Reading a Nanobody Interface on a Glutaredoxin Domain

Our target was a glutaredoxin domain-containing protein from Rhodospirillales, and the binder was a nanobody of 112 residues.

The target sequence: MLVELYARKDCVFCGKVRAWFARHQIPYIEHTVSGVDDFARMQERLPGARSIPQVVIDDHLIGGLDTLLRYEGPLLERLKGPTPPLDAAPAASPSS

The starting nanobody: EVQLVESGGGLVQAGGSLRLSCVASGITLSPYHNAWYRQPPGNERDWVATILLDITDYADSVKGRFTVSRDNAKNTLYLQMNSLEPEDTATYYCWDQLNGIWGQGTLVTVSS

Modelled complex:
């Protein structure tokens, strides 16, 4: 599972997304969006993006901070939940 | 050639039902963030329903009466509207977040 963040260092909302990822121990790749050229490159992949931050999970555009917080519960379940299927038979004994 | 085309609108009596469709071409809808909005006559466009991955969400005014769904094989977004009220009268638009595009809209008129 691949989580990506389009962000800038001095962006308050971007910082809140980073804190959310850190709080929930979600690893991610950050793409720096600094200036108009970087924004245009982001829009080549995400033509509808009008702002930063933008969160992408497994090539699926989730959206910005508002979407992340609004759907936090279901998104966390997906990020930590089983892919089809969580094999209950693996050698792993403890549930974590 | 990327476009969204809504259909299924029309005139219906209060208490009735309609199913709106939004067919996408040139893009893939699922599993991106897609939504239905509506614009009542003389008013601004209001959010109605969202589907994001397997998550669905609704405006309070339609919760329990409307159901959003998506058929990935047909690249189509649906809005099932039940127990329609005159206040649901509006032009309904589908929206695709990934590409930032809107359909042209389909008019729903609910008579008393």
């Amino acid at each position: 599972m691949l989580v990506e963040l389009y962000a800038r260092k001095d962006c308050v909302f971007c910082g809140k997304v980073r804190a959310w990822f850190a709080r929930h121990q979600i690893p991610y790749i950050e793409h720096t969006v600094s200036g108009v050229d970087d924004f245009a490159r982001m829009q080549e992949r995400l033509p509808g993006a009008r702002s930063i931050p933008q969160v992408v999970i497994d090539d699926h555009l989730i959206g910005g901070l508002d979407t992340l917080l609004r759907y936090e519960g279901p998104l966390l379940e997906r990020l930590k939940g089983p892919t089809p299927p969580l094999d209950a038979a693996p050698a792993a004994s403890p549930s974590s | 050639e990327v476009q969204l085309v809504e259909s299924g609108g029309g005139l219906v009596q209060a208490g009735g039902s309609l199913r709106l469709s939004c067919v996408a071409s040139g893009i893939t809808l699922s599993p991106y963030h897609n939504a239905w909005y509506r614009q009542p006559p003389g008013n601004e466009r209001d959010w109605v329903a969202t589907i994001l991955l397997d998550i669905t969400d609704y405006a309070d005014s339609v919760k329990g009466r409307f159901t959003v769904s998506r058929d990935n094989a047909k690249n189509t977004l649906y809005l099932q509207m039940n127990s329609l009220e005159p206040e649901d009268t509006a032009t309904y638009y589908c929206w695709d977040q990934l590409n930032g595009i809107w359909g042209q809209g389909t008019l729903v008129t609910v008579s008393s």

The site on the target took in a strand stretch from His60 to Gly63, a loop around Leu46, Pro47 and Gly48, and a helical surface carrying Arg70, Tyr71, Pro74, Leu75 and Arg78. Numbering here is sequential along each chain and follows no antibody scheme. Every structure and every effect on binding was computed, and none was measured.

At the start, the nanobody's Pro31 and Tyr32, in CDR1, rested on target His60. Its CDR2 spanned the strand and the helical surface through Leu52, Leu53, Ile55 and Asp57, while Gln97 and Leu98, in CDR3, met target Leu61 and the loop. Each round made one or two substitutions in the best nanobody so far, the incumbent, and was compared with it.

The first round tried I55F, which was predicted to diminish binding relative to the incumbent. The binder's Ile55 had nestled against target Tyr71, Pro74 and Leu75, but with phenylalanine the nanobody could not be placed with confidence. A rigid ring may have been too bulky for that patch. We kept the starting design.

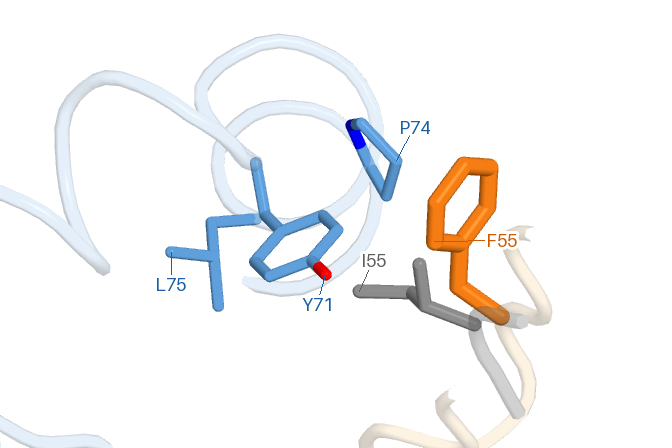
I55F beside target Tyr71, Pro74 and Leu75, with the old side chain in gray, the new one in orange and target residues in blue. Throughout, dashed lines are the polar contacts of just the one model drawn; only those that persist from model to model count as bonds in the text.

The modelled outcome of G100R, in CDR3, was a loss. The glycine had only grazed target Gly48 and Arg50. Arginine reached both, but brought its positive charge close to that of Arg50, and binder residues 97 and 98 came away from target Leu61. Repulsion plausibly disturbed the loop, and the glycine stayed.

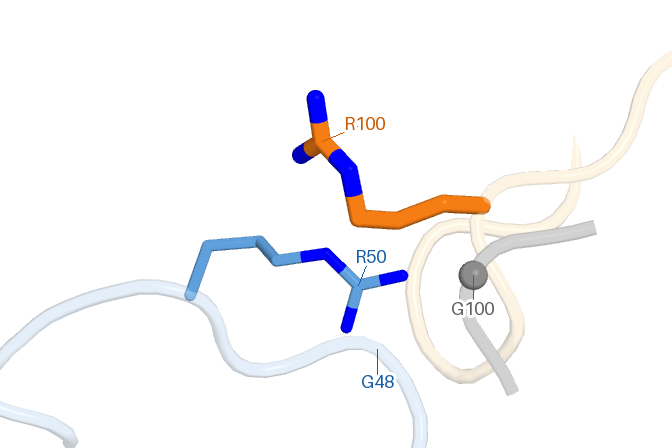
G100R near target Gly48 and Arg50.

The sequence containing L52R/G100N was predicted to bind far more loosely, and was dropped. Binder Leu52 had lain against target Ile62 and Tyr71, and the variant had no reliable pose. Burying a charge on that nonpolar surface was a likely cause, although we could not separate it from the asparagine replacing Gly100.

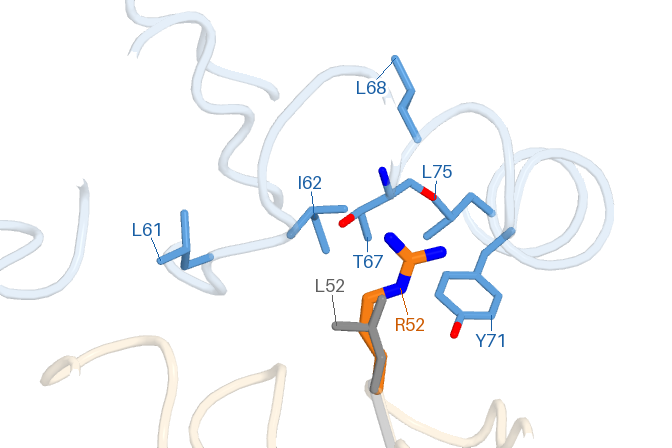
L52R, with the variant laid onto the earlier design's pose, among target Leu61, Ile62, Thr67, Leu68, Tyr71 and Leu75.

Once D54T was in CDR2, the expected affinity was about the same. The aspartate had only brushed target Arg78, and threonine made no lasting contact with the target. The negative charge apparently contributed little in this setting. With nothing gained, the incumbent kept Asp54.

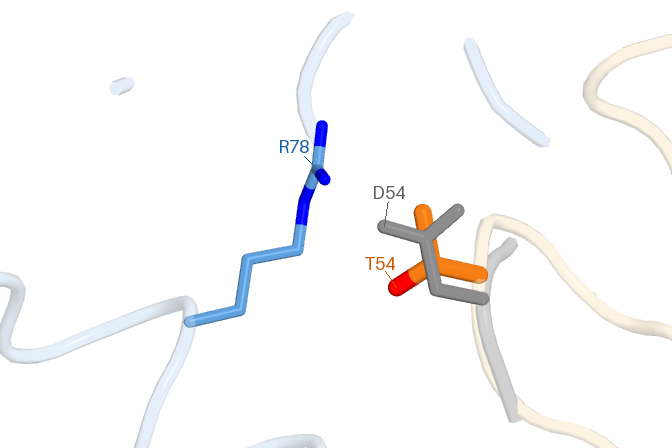
D54T near target Arg78.

Y32N/Q97L improved predicted binding. At binder position 32, a tyrosine resting on target His60 gave way to an asparagine hydrogen-bonded to it. At 97, leucine took over the glutamine's contact with target Leu61, a natural pairing of two nonpolar side chains. Elsewhere, binder His33 gained a hydrogen bond to the backbone of target Ile62, and binder Thr50 settled against target Tyr71. Either substitution, or both, could have been responsible, and both went into the new incumbent.

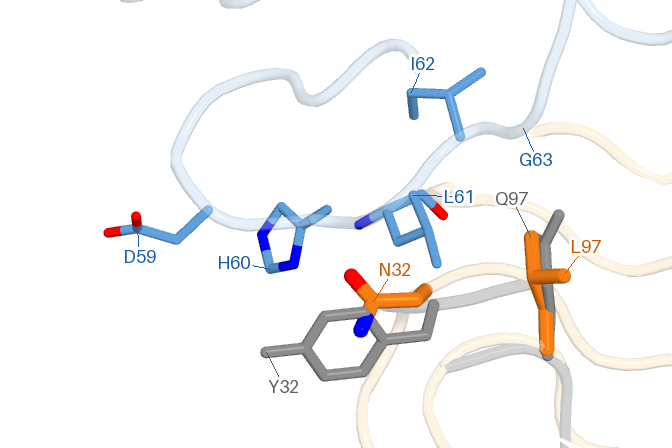
Y32N/Q97L along the target stretch from Asp59 to Gly63.

Judged against this incumbent, I55L/D57F gave diminished binding in the prediction. Leucine at 55 held only target Pro74, letting go of Tyr71 and Leu75. Binder Asp57 had formed a salt bridge with target Arg70 and a hydrogen bond to Tyr71; phenylalanine could make neither, and simply lay against Tyr71 and Pro74. New contacts elsewhere, including a hydrogen bond from binder Thr50 to Tyr71, evidently did not compensate. Both substitutions gave something up, and neither was kept.

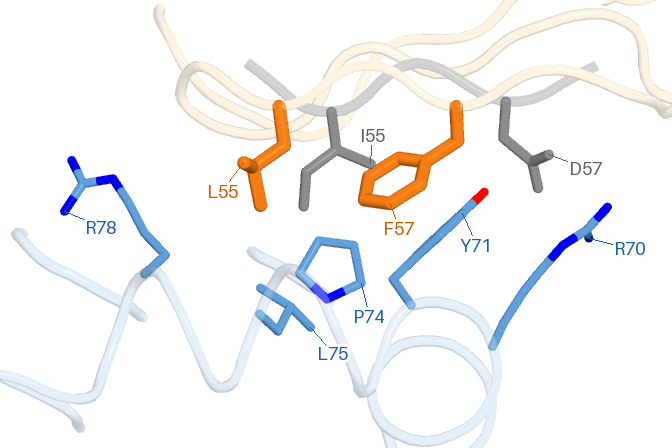
I55L/D57F against target Arg70, Tyr71, Pro74, Leu75 and Arg78.

The computed outcome of L52I was essentially no change. Isoleucine touched target Ile62 and Tyr71 just as leucine had. Binder His33 added a backbone hydrogen bond with target Leu61, while binder Trp47 lost touch with target Arg70. The position seemed to accept another aliphatic side chain of the same size, but Leu52 remained in the incumbent.

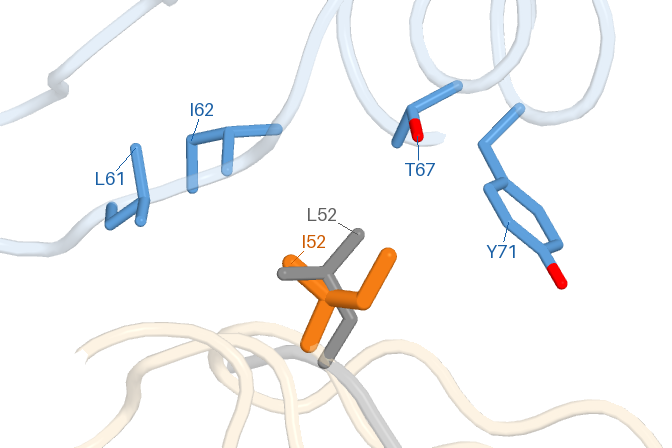
L52I beside target Leu61, Ile62, Thr67 and Tyr71.

The sequence containing L52F was predicted to bind much more loosely, and was set aside. The ring retained target Ile62 and Tyr71 and even reached Thr67, but binder Thr50 and Ile55 both lost their hold on Tyr71. One residue touching more of the target did not make a better interface, probably because its bulk displaced its neighbours.

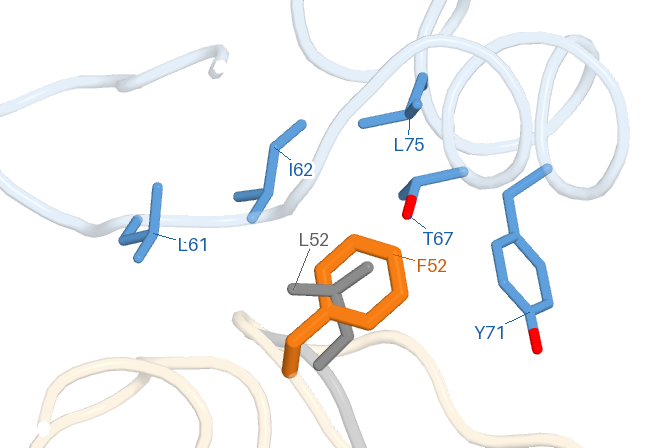
L52F among target Leu61, Ile62, Thr67, Tyr71 and Leu75.

With L53I in the sequence, the expected affinity was lower. Binder Leu53 had spanned target His60, Ile62 and Arg78, whereas isoleucine touched only Arg78. Isoleucine branches closer to the backbone, and that shape may have kept it from reaching the strand. A new contact between binder Leu98 and target Pro47 did not rescue it, so Leu53 stayed.

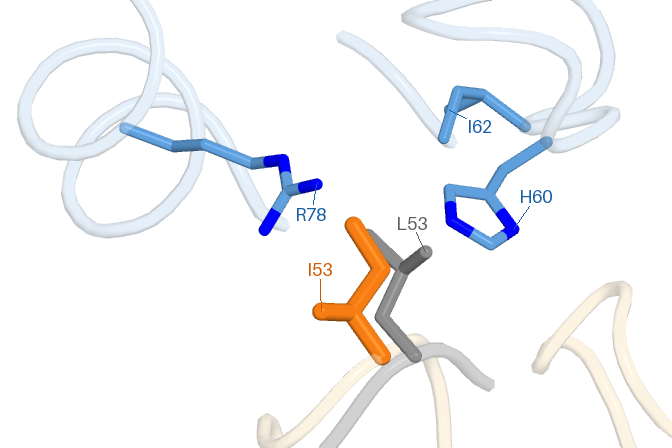
L53I with target His60, Ile62 and Arg78.

I55T weakened predicted binding and was not retained. The smaller, more polar threonine kept target Pro74 but lost Tyr71 and Leu75. Binder Thr50 also left Tyr71, and binder Leu53 left target His60. Taken with the phenylalanine and leucine variants, this suggested that the patch suited isoleucine's particular size and shape.

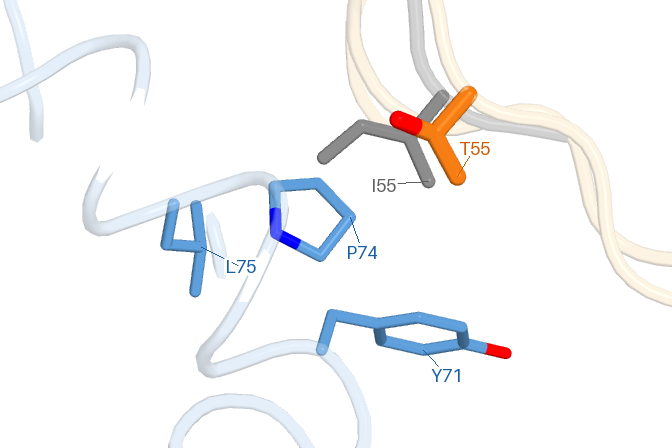
I55T facing target Tyr71, Pro74 and Leu75.

Against the incumbent, L52F/L97K was predicted to diminish binding, and it too was discarded. Phenylalanine covered target Ile62 and Tyr71, as leucine had, and binder Thr50 again lost Tyr71. Lysine at 97 kept target Leu61 and added Ile62, presumably through the nonpolar part of its long side chain. The loss was milder than with L52F alone, so lysine may have softened the damage, but we did not see it tested beside Leu52.

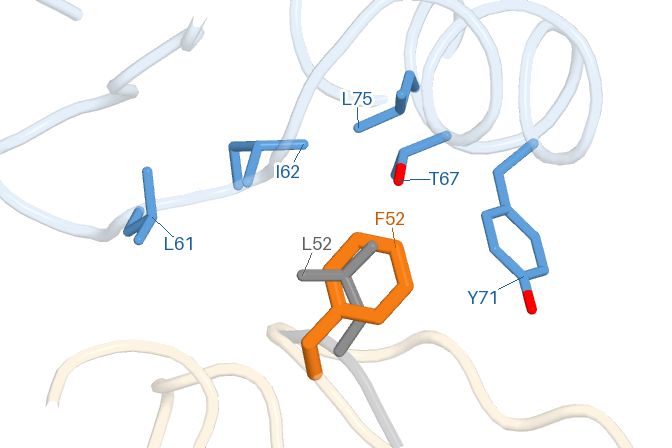
L52F, from the L52F/L97K variant, with target Leu61, Ile62, Thr67, Tyr71 and Leu75.

The modelled outcome of L52W was a large loss. Where leucine had fitted against target Ile62 and Tyr71, tryptophan left the nanobody without a trustworthy pose. Both aromatic residues had fared badly here, which pointed to limited room, and leucine stayed.

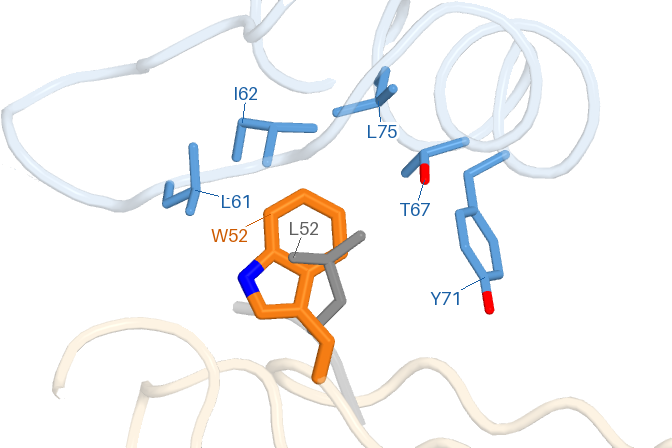
L52W amid target Leu61, Ile62, Thr67, Tyr71 and Leu75.

The sequence containing D57P was predicted to bind more loosely. Proline still touched target Tyr71, but gave up the aspartate's hydrogen bond to it and the salt bridge with target Arg70. Binder Leu53 slipped off target Arg78 and binder Ile55 off Tyr71, although binder Thr50 gained a hydrogen bond to Tyr71. The missing polar interactions probably mattered, and proline's backbone constraint may have added to the cost. We kept Asp57.

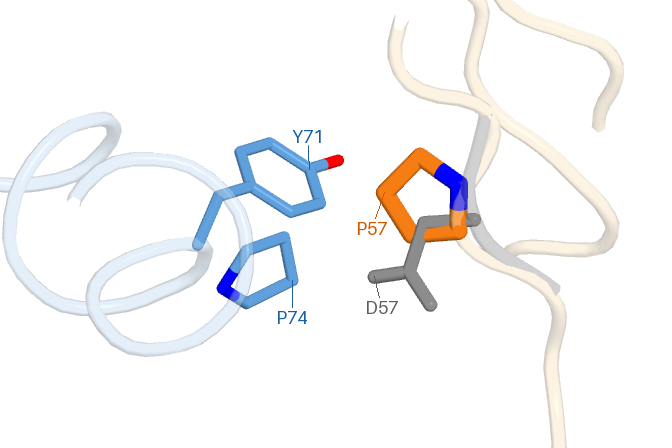
D57P near target Tyr71 and Pro74, with the old binder laid onto the new pose.

Once D57E/L97F was introduced, the expected affinity was far lower. No dependable pose emerged to replace the contacts of binder Asp57 with target Arg70 and Tyr71, or of binder Leu97 with target Leu61. Glutamate preserved the charge but lengthened its reach, and phenylalanine added bulk. Either could have spoiled the fit, and neither was carried forward.

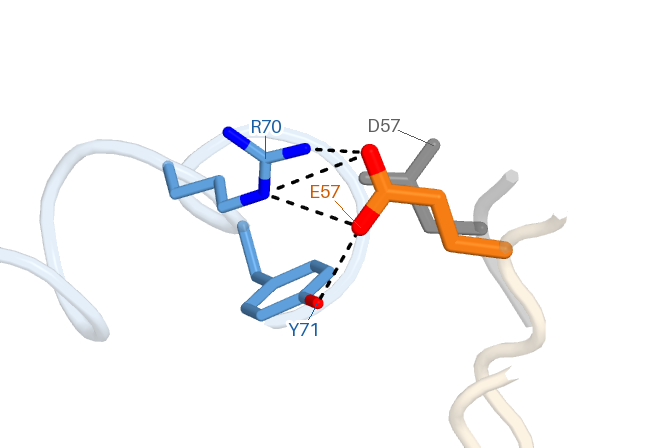
D57E, from the D57E/L97F variant, near target Arg70 and Tyr71.

L97I sharply weakened predicted binding. Leucine had sat against target Leu61, while isoleucine merely skimmed Gly48, Leu61, Ile62 and Gly63. Farther away, binder Trp47 lost target Arg70 and binder Thr50 lost target Tyr71. Branching next to the backbone seemed to seat CDR3 poorly, with effects across the interface, so Leu97 remained.

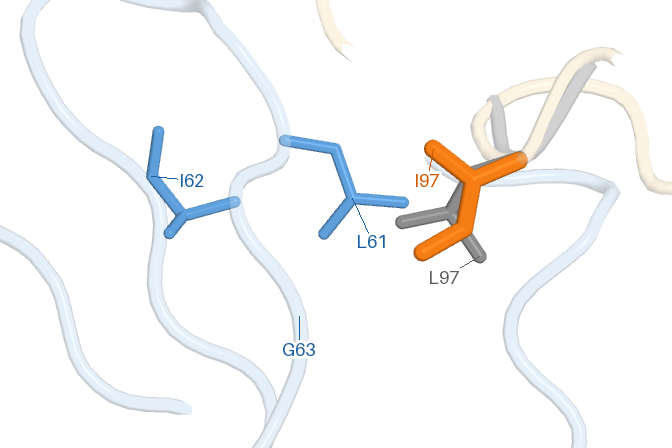
L97I beside target Leu61, Ile62 and Gly63.

Judged against the incumbent, L98E conferred improved binding in the prediction. Glutamate preserved the leucine's contacts with target Leu46 and Leu61, along with its backbone hydrogen bond to Gly48, and added a hydrogen bond to the backbone of Leu61. Its methylene groups could still pack while its carboxylate supplied a polar anchor. That apparently outweighed binder Thr50 leaving target Tyr71 and binder Leu53 leaving target His60. Glu98 joined the incumbent.

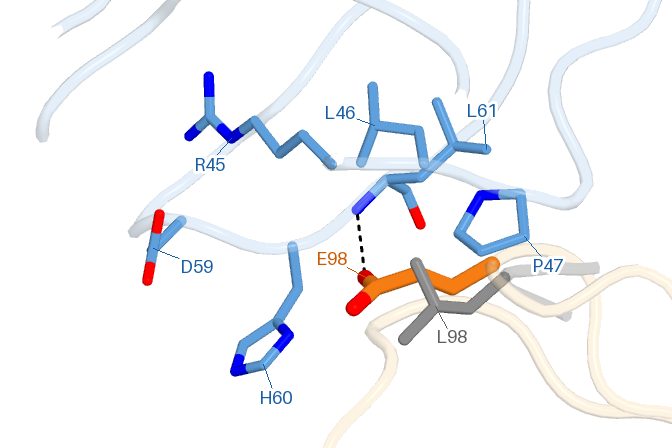
L98E between target Arg45, Leu46 and Pro47 and the stretch from Asp59 to Leu61.

The computed outcome of S30N/E98V was a large loss, and the pair was rejected. At position 30 in CDR1, asparagine hardly reached target His60, much like the serine before it. Valine at 98 kept the backbone bond with target Gly48 but lost both the packing on Leu46 and Leu61 and the hydrogen bond to Leu61. Binder Leu53 did regain His60. The contacts implicated the short valine, though it was not tested alone.

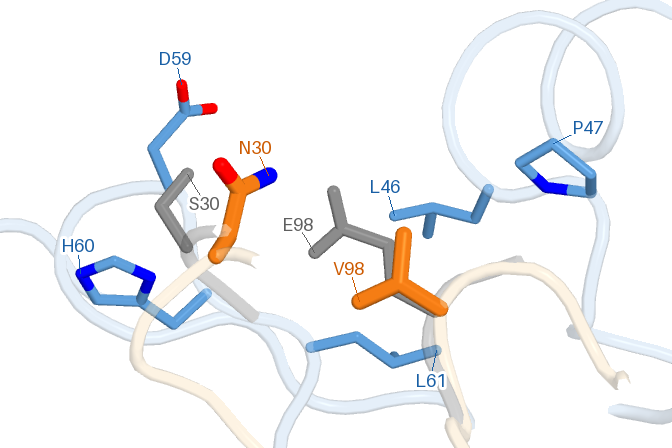
S30N/E98V with target Leu46, Pro47, Asp59, His60 and Leu61.

The sequence containing N32W was predicted to bind more tightly, and became the incumbent. In the preceding design, binder Asn32 had leaned only on target His60. Tryptophan kept that contact and spread across target Met1, Ile57, Ile62 and Leu75, although binder Glu98 lost target Leu46. Here a large ring seemed to find room, covering a mostly nonpolar surface that neither asparagine nor the original tyrosine had reached.

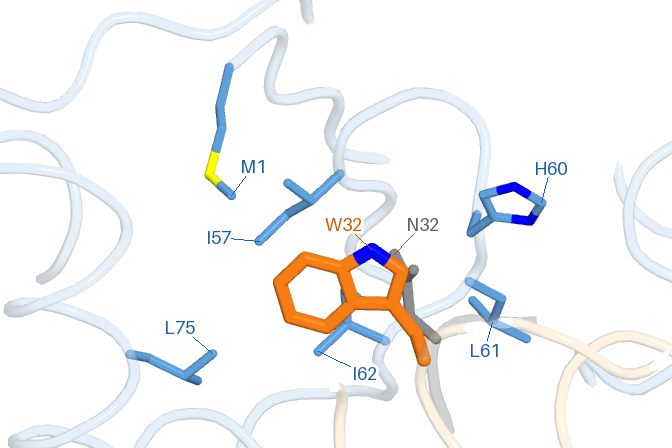
N32W against target Met1, Ile57, His60, Leu61, Ile62 and Leu75.

That design was the best overall. It differed from the start by Y32W/Q97L/L98E, was predicted to bind far better, and had a confidently modelled interface.

Its sequence: EVQLVESGGGLVQAGGSLRLSCVASGITLSPWHNAWYRQPPGNERDWVATILLDITDYADSVKGRFTVSRDNAKNTLYLQMNSLEPEDTATYYCWDLENGIWGQGTLVTVSS

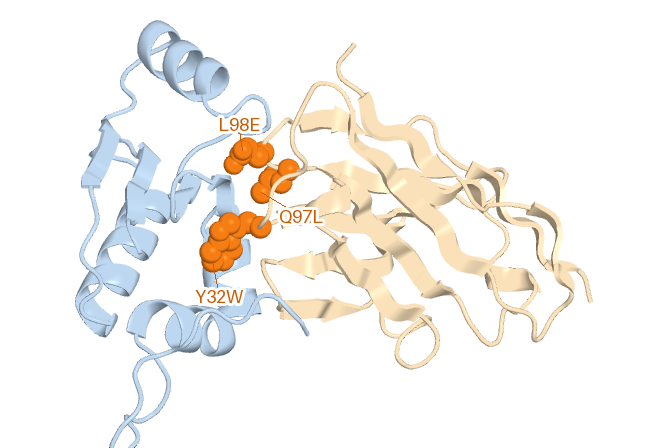
The final complex, with the target in pale blue, the binder in pale orange and the side chains that differ from the start as orange spheres.

So what did this target want from a binder? Along its strand, the predictions favored tryptophan at binder position 32, covering His60 and the nonpolar residues nearby, and leucine at 97, against Leu61 and Ile62. At 98 they favored glutamate, long enough to pack and able to hydrogen-bond to target His60 and the Leu61 backbone, while its own backbone paired with Gly48. Binder His33 supplied another bond, to the backbone of target Ile62.

Toward the helical surface, the predictions favored closely fitting aliphatic side chains in CDR2: leucine or isoleucine at 52, leucine at 53 and isoleucine at 55. They also favored aspartate at 57, paired with target Arg70 and Tyr71. Binder Asp54 formed a salt bridge with target Arg78 in the final model, though replacing it earlier had made little difference.

They disfavored aromatic bulk at binder positions 52 and 55, threonine at 55, loss of the aspartate at 57, and arginine at 100, beside target Arg50. They also disfavored side chains branched next to the backbone at 53 and 97, and probably at 98. Even an exchange of leucine for isoleucine had to be judged position by position.